Scientist: The surface this binder covers is a mostly helical, largely hydrophobic stretch of SarZ, an HTH-type transcriptional regulator from Gemella.

Target sequence: MDVKDYVKLLHDLKILEIKVTNIFEKRLEISLTRFQIIKYLYDVEVATPKQIAQSLEIDAAAITRHIKILEEGEYITKRRNEQNNREVFVELTQYSKNKVDQCVKETDVRQFIGPEFTNDDFEQLVILLNKFNNNLI

Starting minibinder sequence: DETRRIRRRFRRLFRGLFDEELRKAFDEMMRLLDERVRRVRRGGFSDEEVRELFALLQELIKYSIEFVLRLLEVFRWIFPFRQ

Predicted complex (target, then binder):
Amino acid sequence: MDVKDYVKLLHDLKILEIKVTNIFEKRLEISLTRFQIIKYLYDVEVATPKQIAQSLEIDAAAITRHIKILEEGEYITKRRNEQNNREVFVELTQYSKNKVDQCVKETDVRQFIGPEFTNDDFEQLVILLNKFNNNLI
Amino acid sequence: DETRRIRRRFRRLFRGLFDEELRKAFDEMMRLLDERVRRVRRGGFSDEEVRELFALLQELIKYSIEFVLRLLEVFRWIFPFRQ
Repeated sequence: MDVKDYVKLLHDLKILEIKVTNIFEKRLEISLTRFQIIKYLYDVEVATPKQIAQSLEIDAAAITRHIKILEEGEYITKRRNEQNNREVFVELTQYSKNKVDQCVKETDVRQFIGPEFTNDDFEQLVILLNKFNNNLI
Repeated sequence: DETRRIRRRFRRLFRGLFDEELRKAFDEMMRLLDERVRRVRRGGFSDEEVRELFALLQELIKYSIEFVLRLLEVFRWIFPFRQ
């Protein structure tokens, strides 16, 4: 492959990223950024803003803003730490947990991906991307 | 210089969220790449400039692939394939 082929690959990867992100955000009606916070909380169940910021490597001002937006949208709740009243715990609302579970259970990926692209093709795509990335000098 | 600063900022941000800051940093990296490709096409380049272009290209490809992989895993997690 020459420089022209690699530049094309970069642009194609960018286009793919945009398409997948657009499908995601349109279907879920939440930014990919804030959804990453939701997924983190889904996995750990409870965290402080400091723990979220540290684990996702985002500054305190940004995490504070995202948490405010998520709380206003009723995706999360905050509760005071009874042992340290300066500290708050953040967790998903039951509504958010149920919505994520329902989306996983009920959404057919075939609404977004045509029948010619199989689950095996998806797995192979991931394998080949990793293989290519691991062989970059 | 400006290139080193942009690359450093991108590397720092890349470990974190898919957020507006990371996307801006990625766009800046793509702009730098496009500028270097245009310079090479015009014939005003040294061996060092070619090596820097290739290094920047390799770095961008690596991070682009890692970004897409992270995105696809989130996508599959929320929208799993059914049989």

Colleague: Every structure and binding outcome here is a model's prediction, not an experimental finding. Each trial changes the working design, meaning the best binder so far.

Scientist: Is Val37Tyr with Val40Tyr, in the binder's second helix, deleterious to binding?

Colleague: No, the pair is predicted to be advantageous and is kept. The valines offered little contact, whereas Tyr37 lies against the target's Val3, Lys4 and Val7, and Tyr40 also reaches Val3. The larger rings probably span a gap that valine cannot.

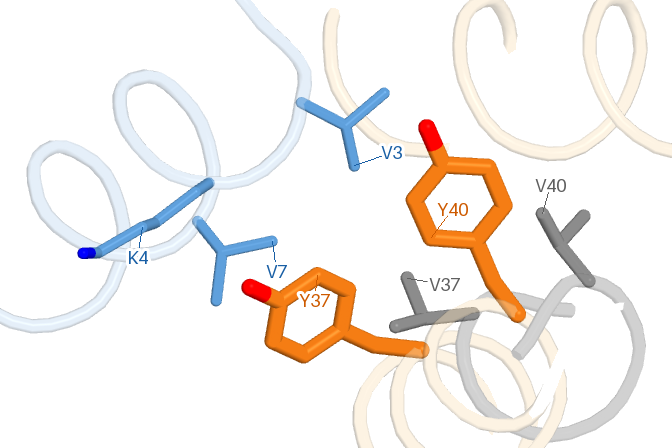
Val37Tyr and Val40Tyr beside target Val3, Lys4 and Val7, with old side chains gray, new ones orange and target residues blue. In every panel, a dashed line is a polar contact in that particular model; only those that persist from model to model count as bonds in the text.

Scientist: Do Met30Ile in the second helix and Gln58Met in the third sacrifice binding strength?

Colleague: No, predicted strength improves, and both join the working design. Position 30 trades the target's Leu10 and His11 for Lys14. Gln58 only grazed the target's C-terminus, while Met58 rests on its Tyr6, a suitable partner for a nonpolar chain. Either change could be responsible.

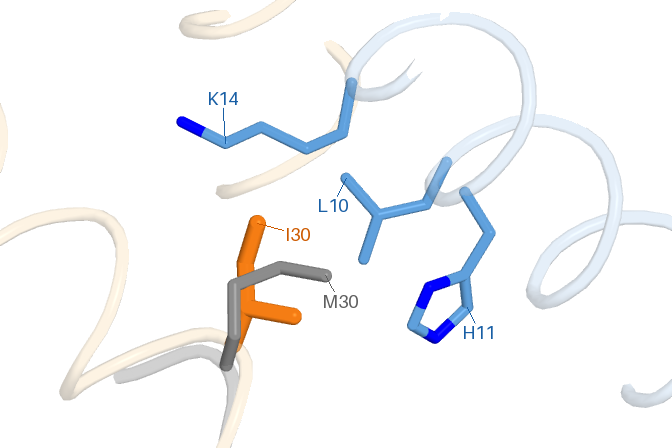
Met30Ile near target Leu10, His11 and Lys14.

Scientist: Is Leu60Gly with Leu72Lys, both in the third helix, a gain or a loss?

Colleague: Seemingly a large loss in predicted binding, so they are dropped. Gly60 nearly loses the target's Leu10, and Lys72 leaves Phe122 and Leu125 for Val126. Glycine may loosen the helix, and lysine brings charge into an oily patch.

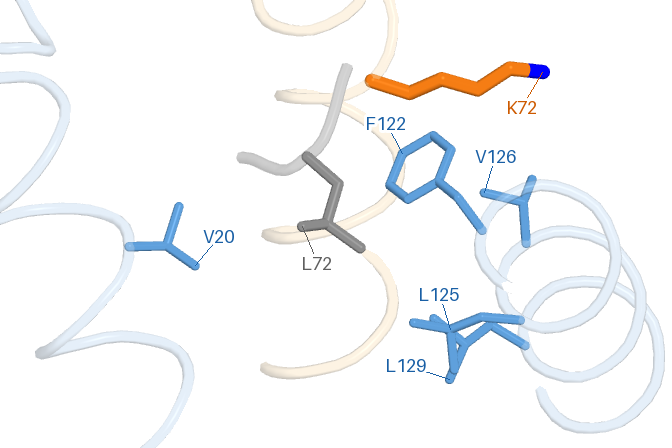
Leu72Lys near target Phe122, Leu125 and Val126.

Scientist: Are Ile78Ala and Pro80Gly, where the third helix runs into the tail, deleterious?

Colleague: Yes, the model finds them deleterious, and neither stays. Alanine retains the target's Phe24 and Phe35 but gives up Leu28, Val100 and Cys103, while Gly80 lets go of Val104. An underfilled pocket or a floppier tail could explain it.

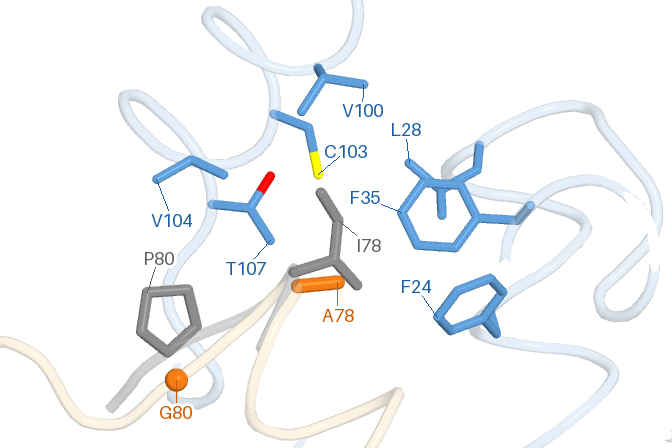
Ile78Ala and Pro80Gly among target Phe24, Leu28, Phe35, Val100, Cys103 and Val104.

Scientist: Does Leu17Ile, in the loop before the second helix, with Phe54Tyr in the third sacrifice strength?

Colleague: No, predicted strength is about preserved, and the working design stands. Ile17 adds the target's Thr33, Gln36 and Leu56 to leucine's contact with Ile58. Tyr54 keeps the target's Tyr6 and hydrogen-bonds to the Val3 backbone. These extra contacts bring no evident benefit.

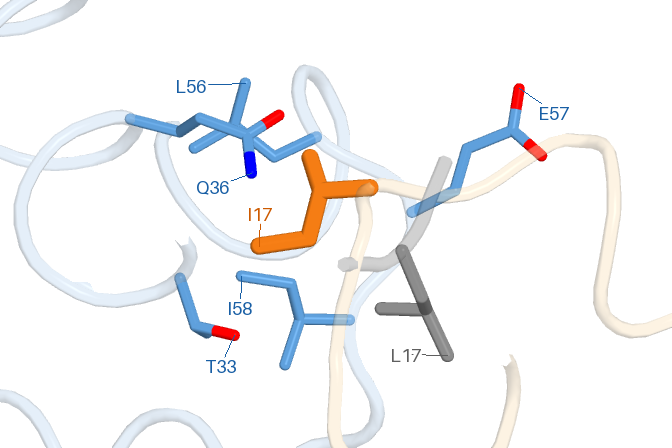
Leu17Ile near target Thr33, Gln36, Leu56 and Ile58.

Scientist: Is Phe75Leu, late in the third helix, a gain or a loss?

Colleague: A predicted loss, so phenylalanine stays. Its ring touches the target's Val20, Ile23, Val109 and Phe112, whereas leucine keeps only Val109. Both are hydrophobic, so size and shape probably matter in this pocket.

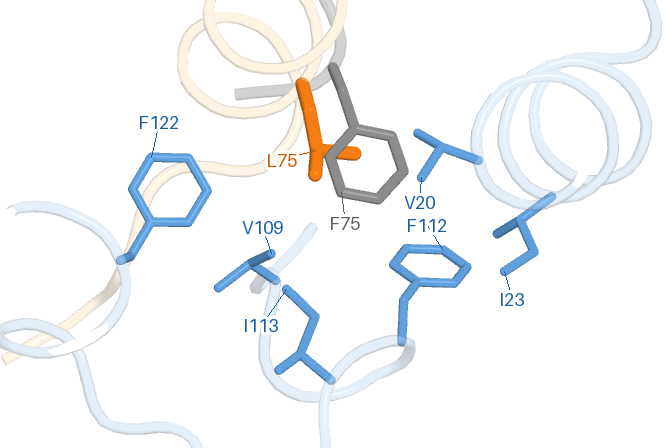
Phe75Leu among target Val20, Ile23, Val109 and Phe112.

Scientist: Is Leu17Asp in the loop, with Arg82Val in the tail, deleterious?

Colleague: Yes, deleterious in the prediction, and both are discarded. Asp17 exchanges the target's Ile58 for a salt bridge with Arg65 and a hydrogen bond to His66. Valine, however, loses Arg82's hydrogen bonds to the target backbone at Val104, Lys105 and Thr107. Those losses may outweigh the new bonds.

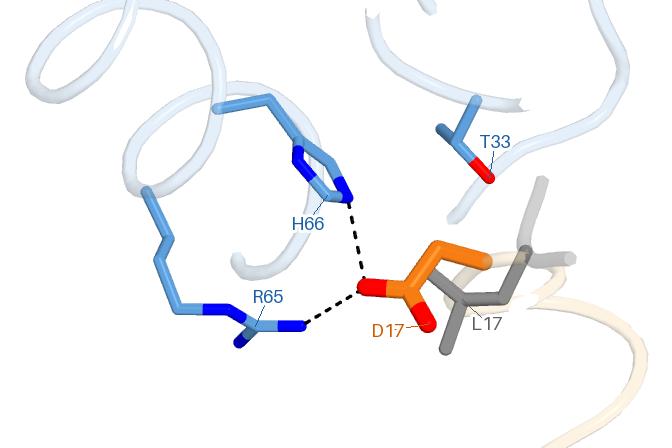
Leu17Asp near target Thr33, Arg65 and His66, with the old binder laid onto the new pose.

Scientist: Does Asp19Phe, at the start of the second helix, sacrifice strength?

Colleague: Yes, predicted strength is sacrificed, so aspartate remains. Phenylalanine leans on the target's Leu32, but the backbone hydrogen bonds from binder positions 18 and 19 to Thr33 disappear. Aspartate suits helix starts and may hold this turn in place.

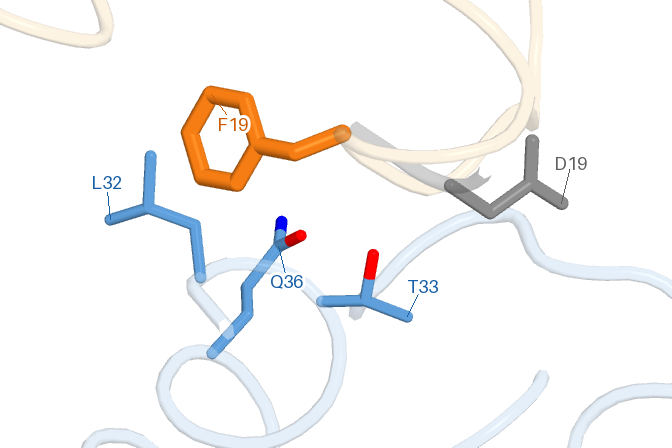
Asp19Phe beside target Leu32, Thr33 and Gln36.

Scientist: Is Arg15Trp in the loop, with Tyr40Asn in the second helix, a gain or a loss?

Colleague: A large predicted loss, and neither is kept. Arg15 only brushed the target's Glu57, and tryptophan finds no lasting partner. Asn40 loses the tyrosine's hold on the target's Val3. Binder residues 17 and 18 also shed contacts, so a disturbed loop may contribute.

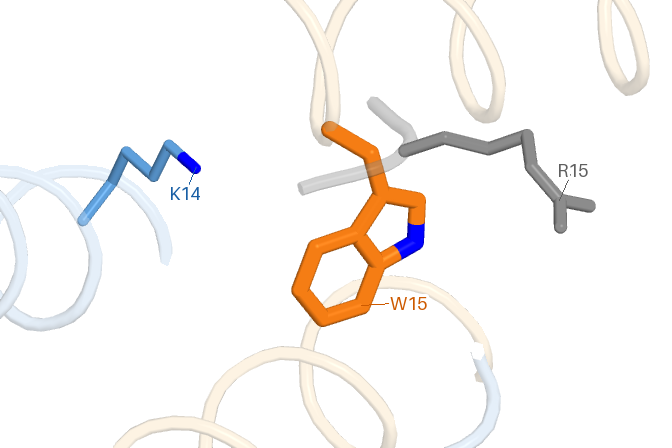
Arg15Trp near target Lys14, with the old binder laid onto the new pose.

Scientist: Is Phe18Asp, in that same loop, deleterious?

Colleague: No, it is predicted to be advantageous and enters the working design. Phenylalanine lay against the target's Leu32 and Gln36. Aspartate instead forms a salt bridge with Arg65 and a hydrogen bond with His66, while the binder's Gly16 gains a backbone bond to the target's Asp59. The loop apparently resettles with its acid facing a complementary charge.

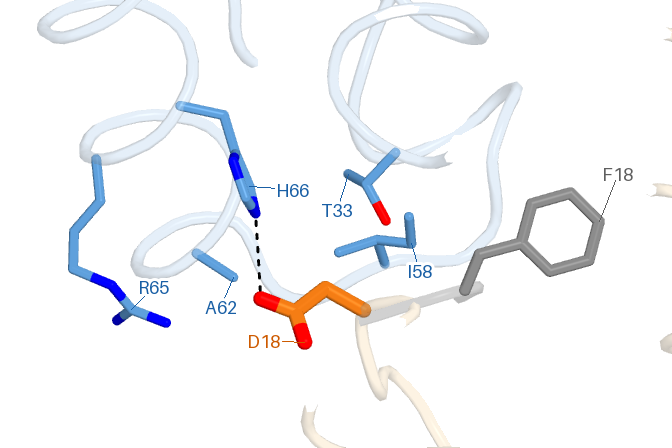
Phe18Asp near target Thr33, Arg65 and His66, with the old binder laid onto the new pose.

Scientist: Do Leu33Gln in the second helix and Ile65Met in the third sacrifice strength?

Colleague: Yes, modelled strength falls, and both are dropped. Gln33 loses the target's Leu10. Met65 retains isoleucine's contacts with the target's Leu13, Leu129, Phe132 and Asn133 and adds Leu9. That makes the polar glutamine a suspect, though methionine could also fit less well.

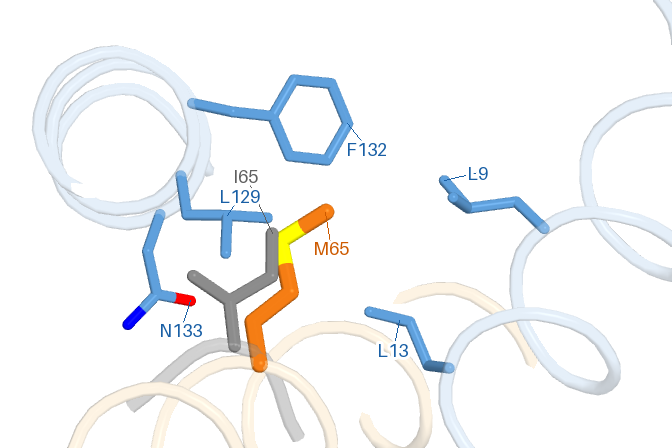
Ile65Met among target Leu9, Leu13, Leu129, Phe132 and Asn133.

Scientist: Is Asp19Gly with Ile65Asn a gain or a loss?

Colleague: Seemingly a large loss in the model, so neither stays. Glycine abandons Asp19's hydrogen bonds to the target's Leu32 and Thr33. Asn65 hydrogen-bonds to the target's Asn133 but leaves Leu13, Leu129 and Phe132, probably a poor exchange at a hydrophobic site.

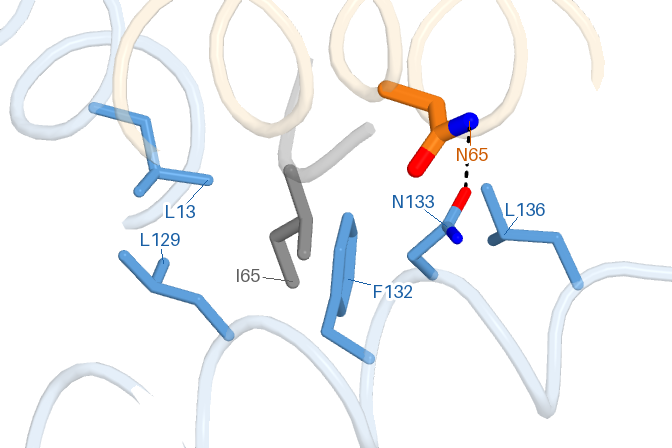
Ile65Asn near target Leu13, Leu129, Phe132 and Asn133.

Scientist: Are Arg70Tyr and Glu73His, in the third helix, deleterious?

Colleague: Yes, deleterious as modelled, and they are set aside. Tyr70 hydrogen-bonds to the target's Gln36, which arginine only skimmed, and His73 loses a faint contact with Lys39. These local contacts hardly explain the outcome, though some hydrogen bonds vanish elsewhere.

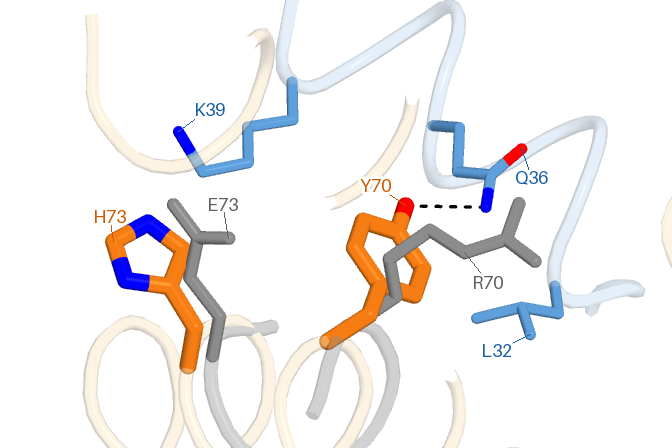
Arg70Tyr and Glu73His near target Leu32, Gln36 and Lys39.

Scientist: Does Glu21Asp in the second helix, with Glu73Tyr in the third, sacrifice strength?

Colleague: No, predicted strength is roughly preserved, and the working design is unchanged. The glutamates scarcely reached the target's Arg65 and Lys39, and neither replacement makes lasting contact. Both positions appear peripheral.

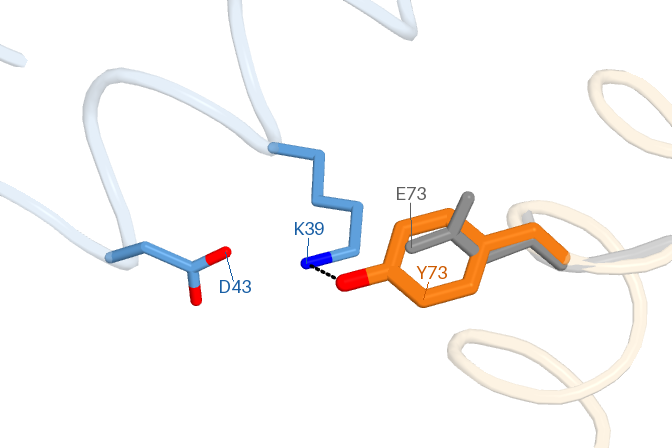
Glu73Tyr near target Lys39 and Asp43.

Scientist: Is Leu17Glu, back in the loop, a gain or a loss?

Colleague: A predicted loss, so leucine stays. It only grazed the target's Ile58, and glutamate merely brushes Thr33 and Arg65. The binder's Gly16 and Asp18 lose contacts with the target's Asp59 and Thr33, respectively, suggesting that another acid unsettles the loop.

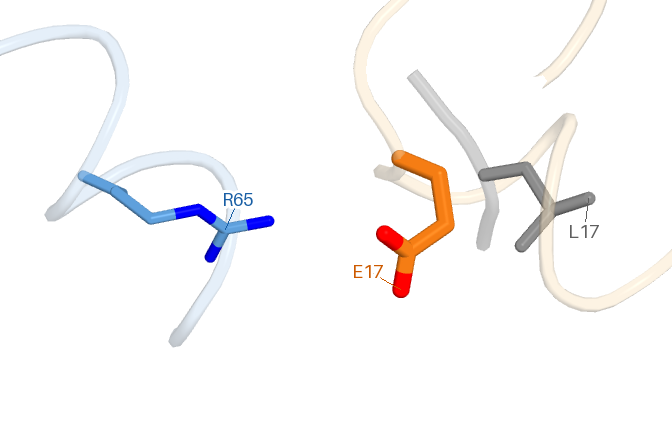
Leu17Glu near target Arg65.

Scientist: Is Asp19Gly with Ile30Val, both in the second helix, deleterious?

Colleague: Yes, severely so in the prediction, and both are discarded. Gly19 again forfeits the hydrogen bonds to the target's Leu32 and Thr33, while the shorter Val30 hardly reaches Leu10 and Lys14. Either could hurt, although every trial replacing Asp19 fares worse.

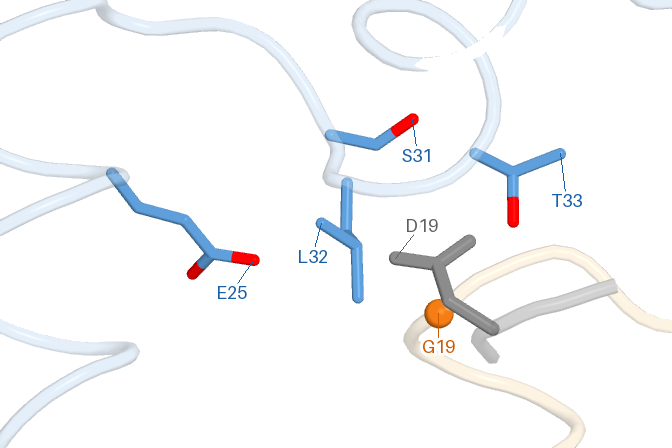
Asp19Gly near target Glu25, Ser31, Leu32 and Thr33.

Scientist: Which design comes out best overall?

Colleague: The one carrying Phe18Asp, Met30Ile, Val37Tyr, Val40Tyr and Gln58Met. It is predicted to bind far better than the start, with a confidently modelled interface.

Final sequence: DETRRIRRRFRRLFRGLDDEELRKAFDEMIRLLDERYRRYRRGGFSDEEVRELFALLMELIKYSIEFVLRLLEVFRWIFPFRQ

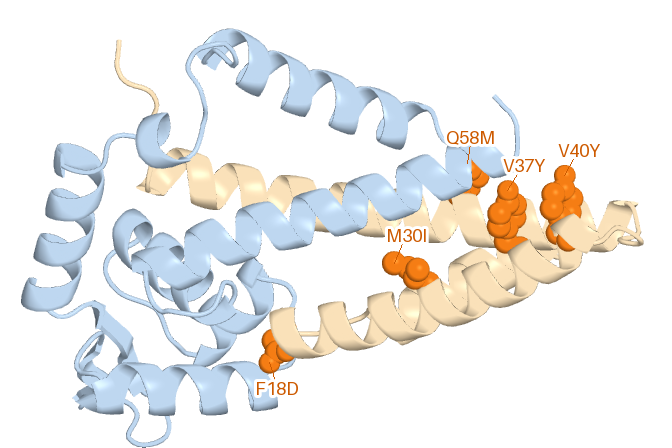
The final complex, with the target pale blue, the binder pale orange and side chains that differ from the start as orange spheres.

Scientist: So what does this target want from a binder?

Colleague: The predictions favor well-fitted hydrophobic side chains along the binder's third helix: Leu60 against the target's Leu10, Ile65 against Leu13 and Phe132, Leu72 against Phe122, aromatic Phe75 between Val20 and Phe112, and Ile78 beside Phe35. On the second helix, they favor Ile30 and Leu33 near the target's Leu10, and tyrosines at 37 and 40 over its N-terminal helix. Met58 covers the target's Tyr6.

The favored polar anchors are the binder's Asp18, facing the target's Arg65 and His66, Asp19 at Thr33, and probably Arg82 against the target backbone. The predictions discourage shrinking the hydrophobic residues or making them polar, replacing Asp19, and putting an acid at binder position 17. Many of these preferences come from paired changes, so the clearest single-position evidence is for Asp18, Asp19, Phe75 and avoiding Glu17 in the binder.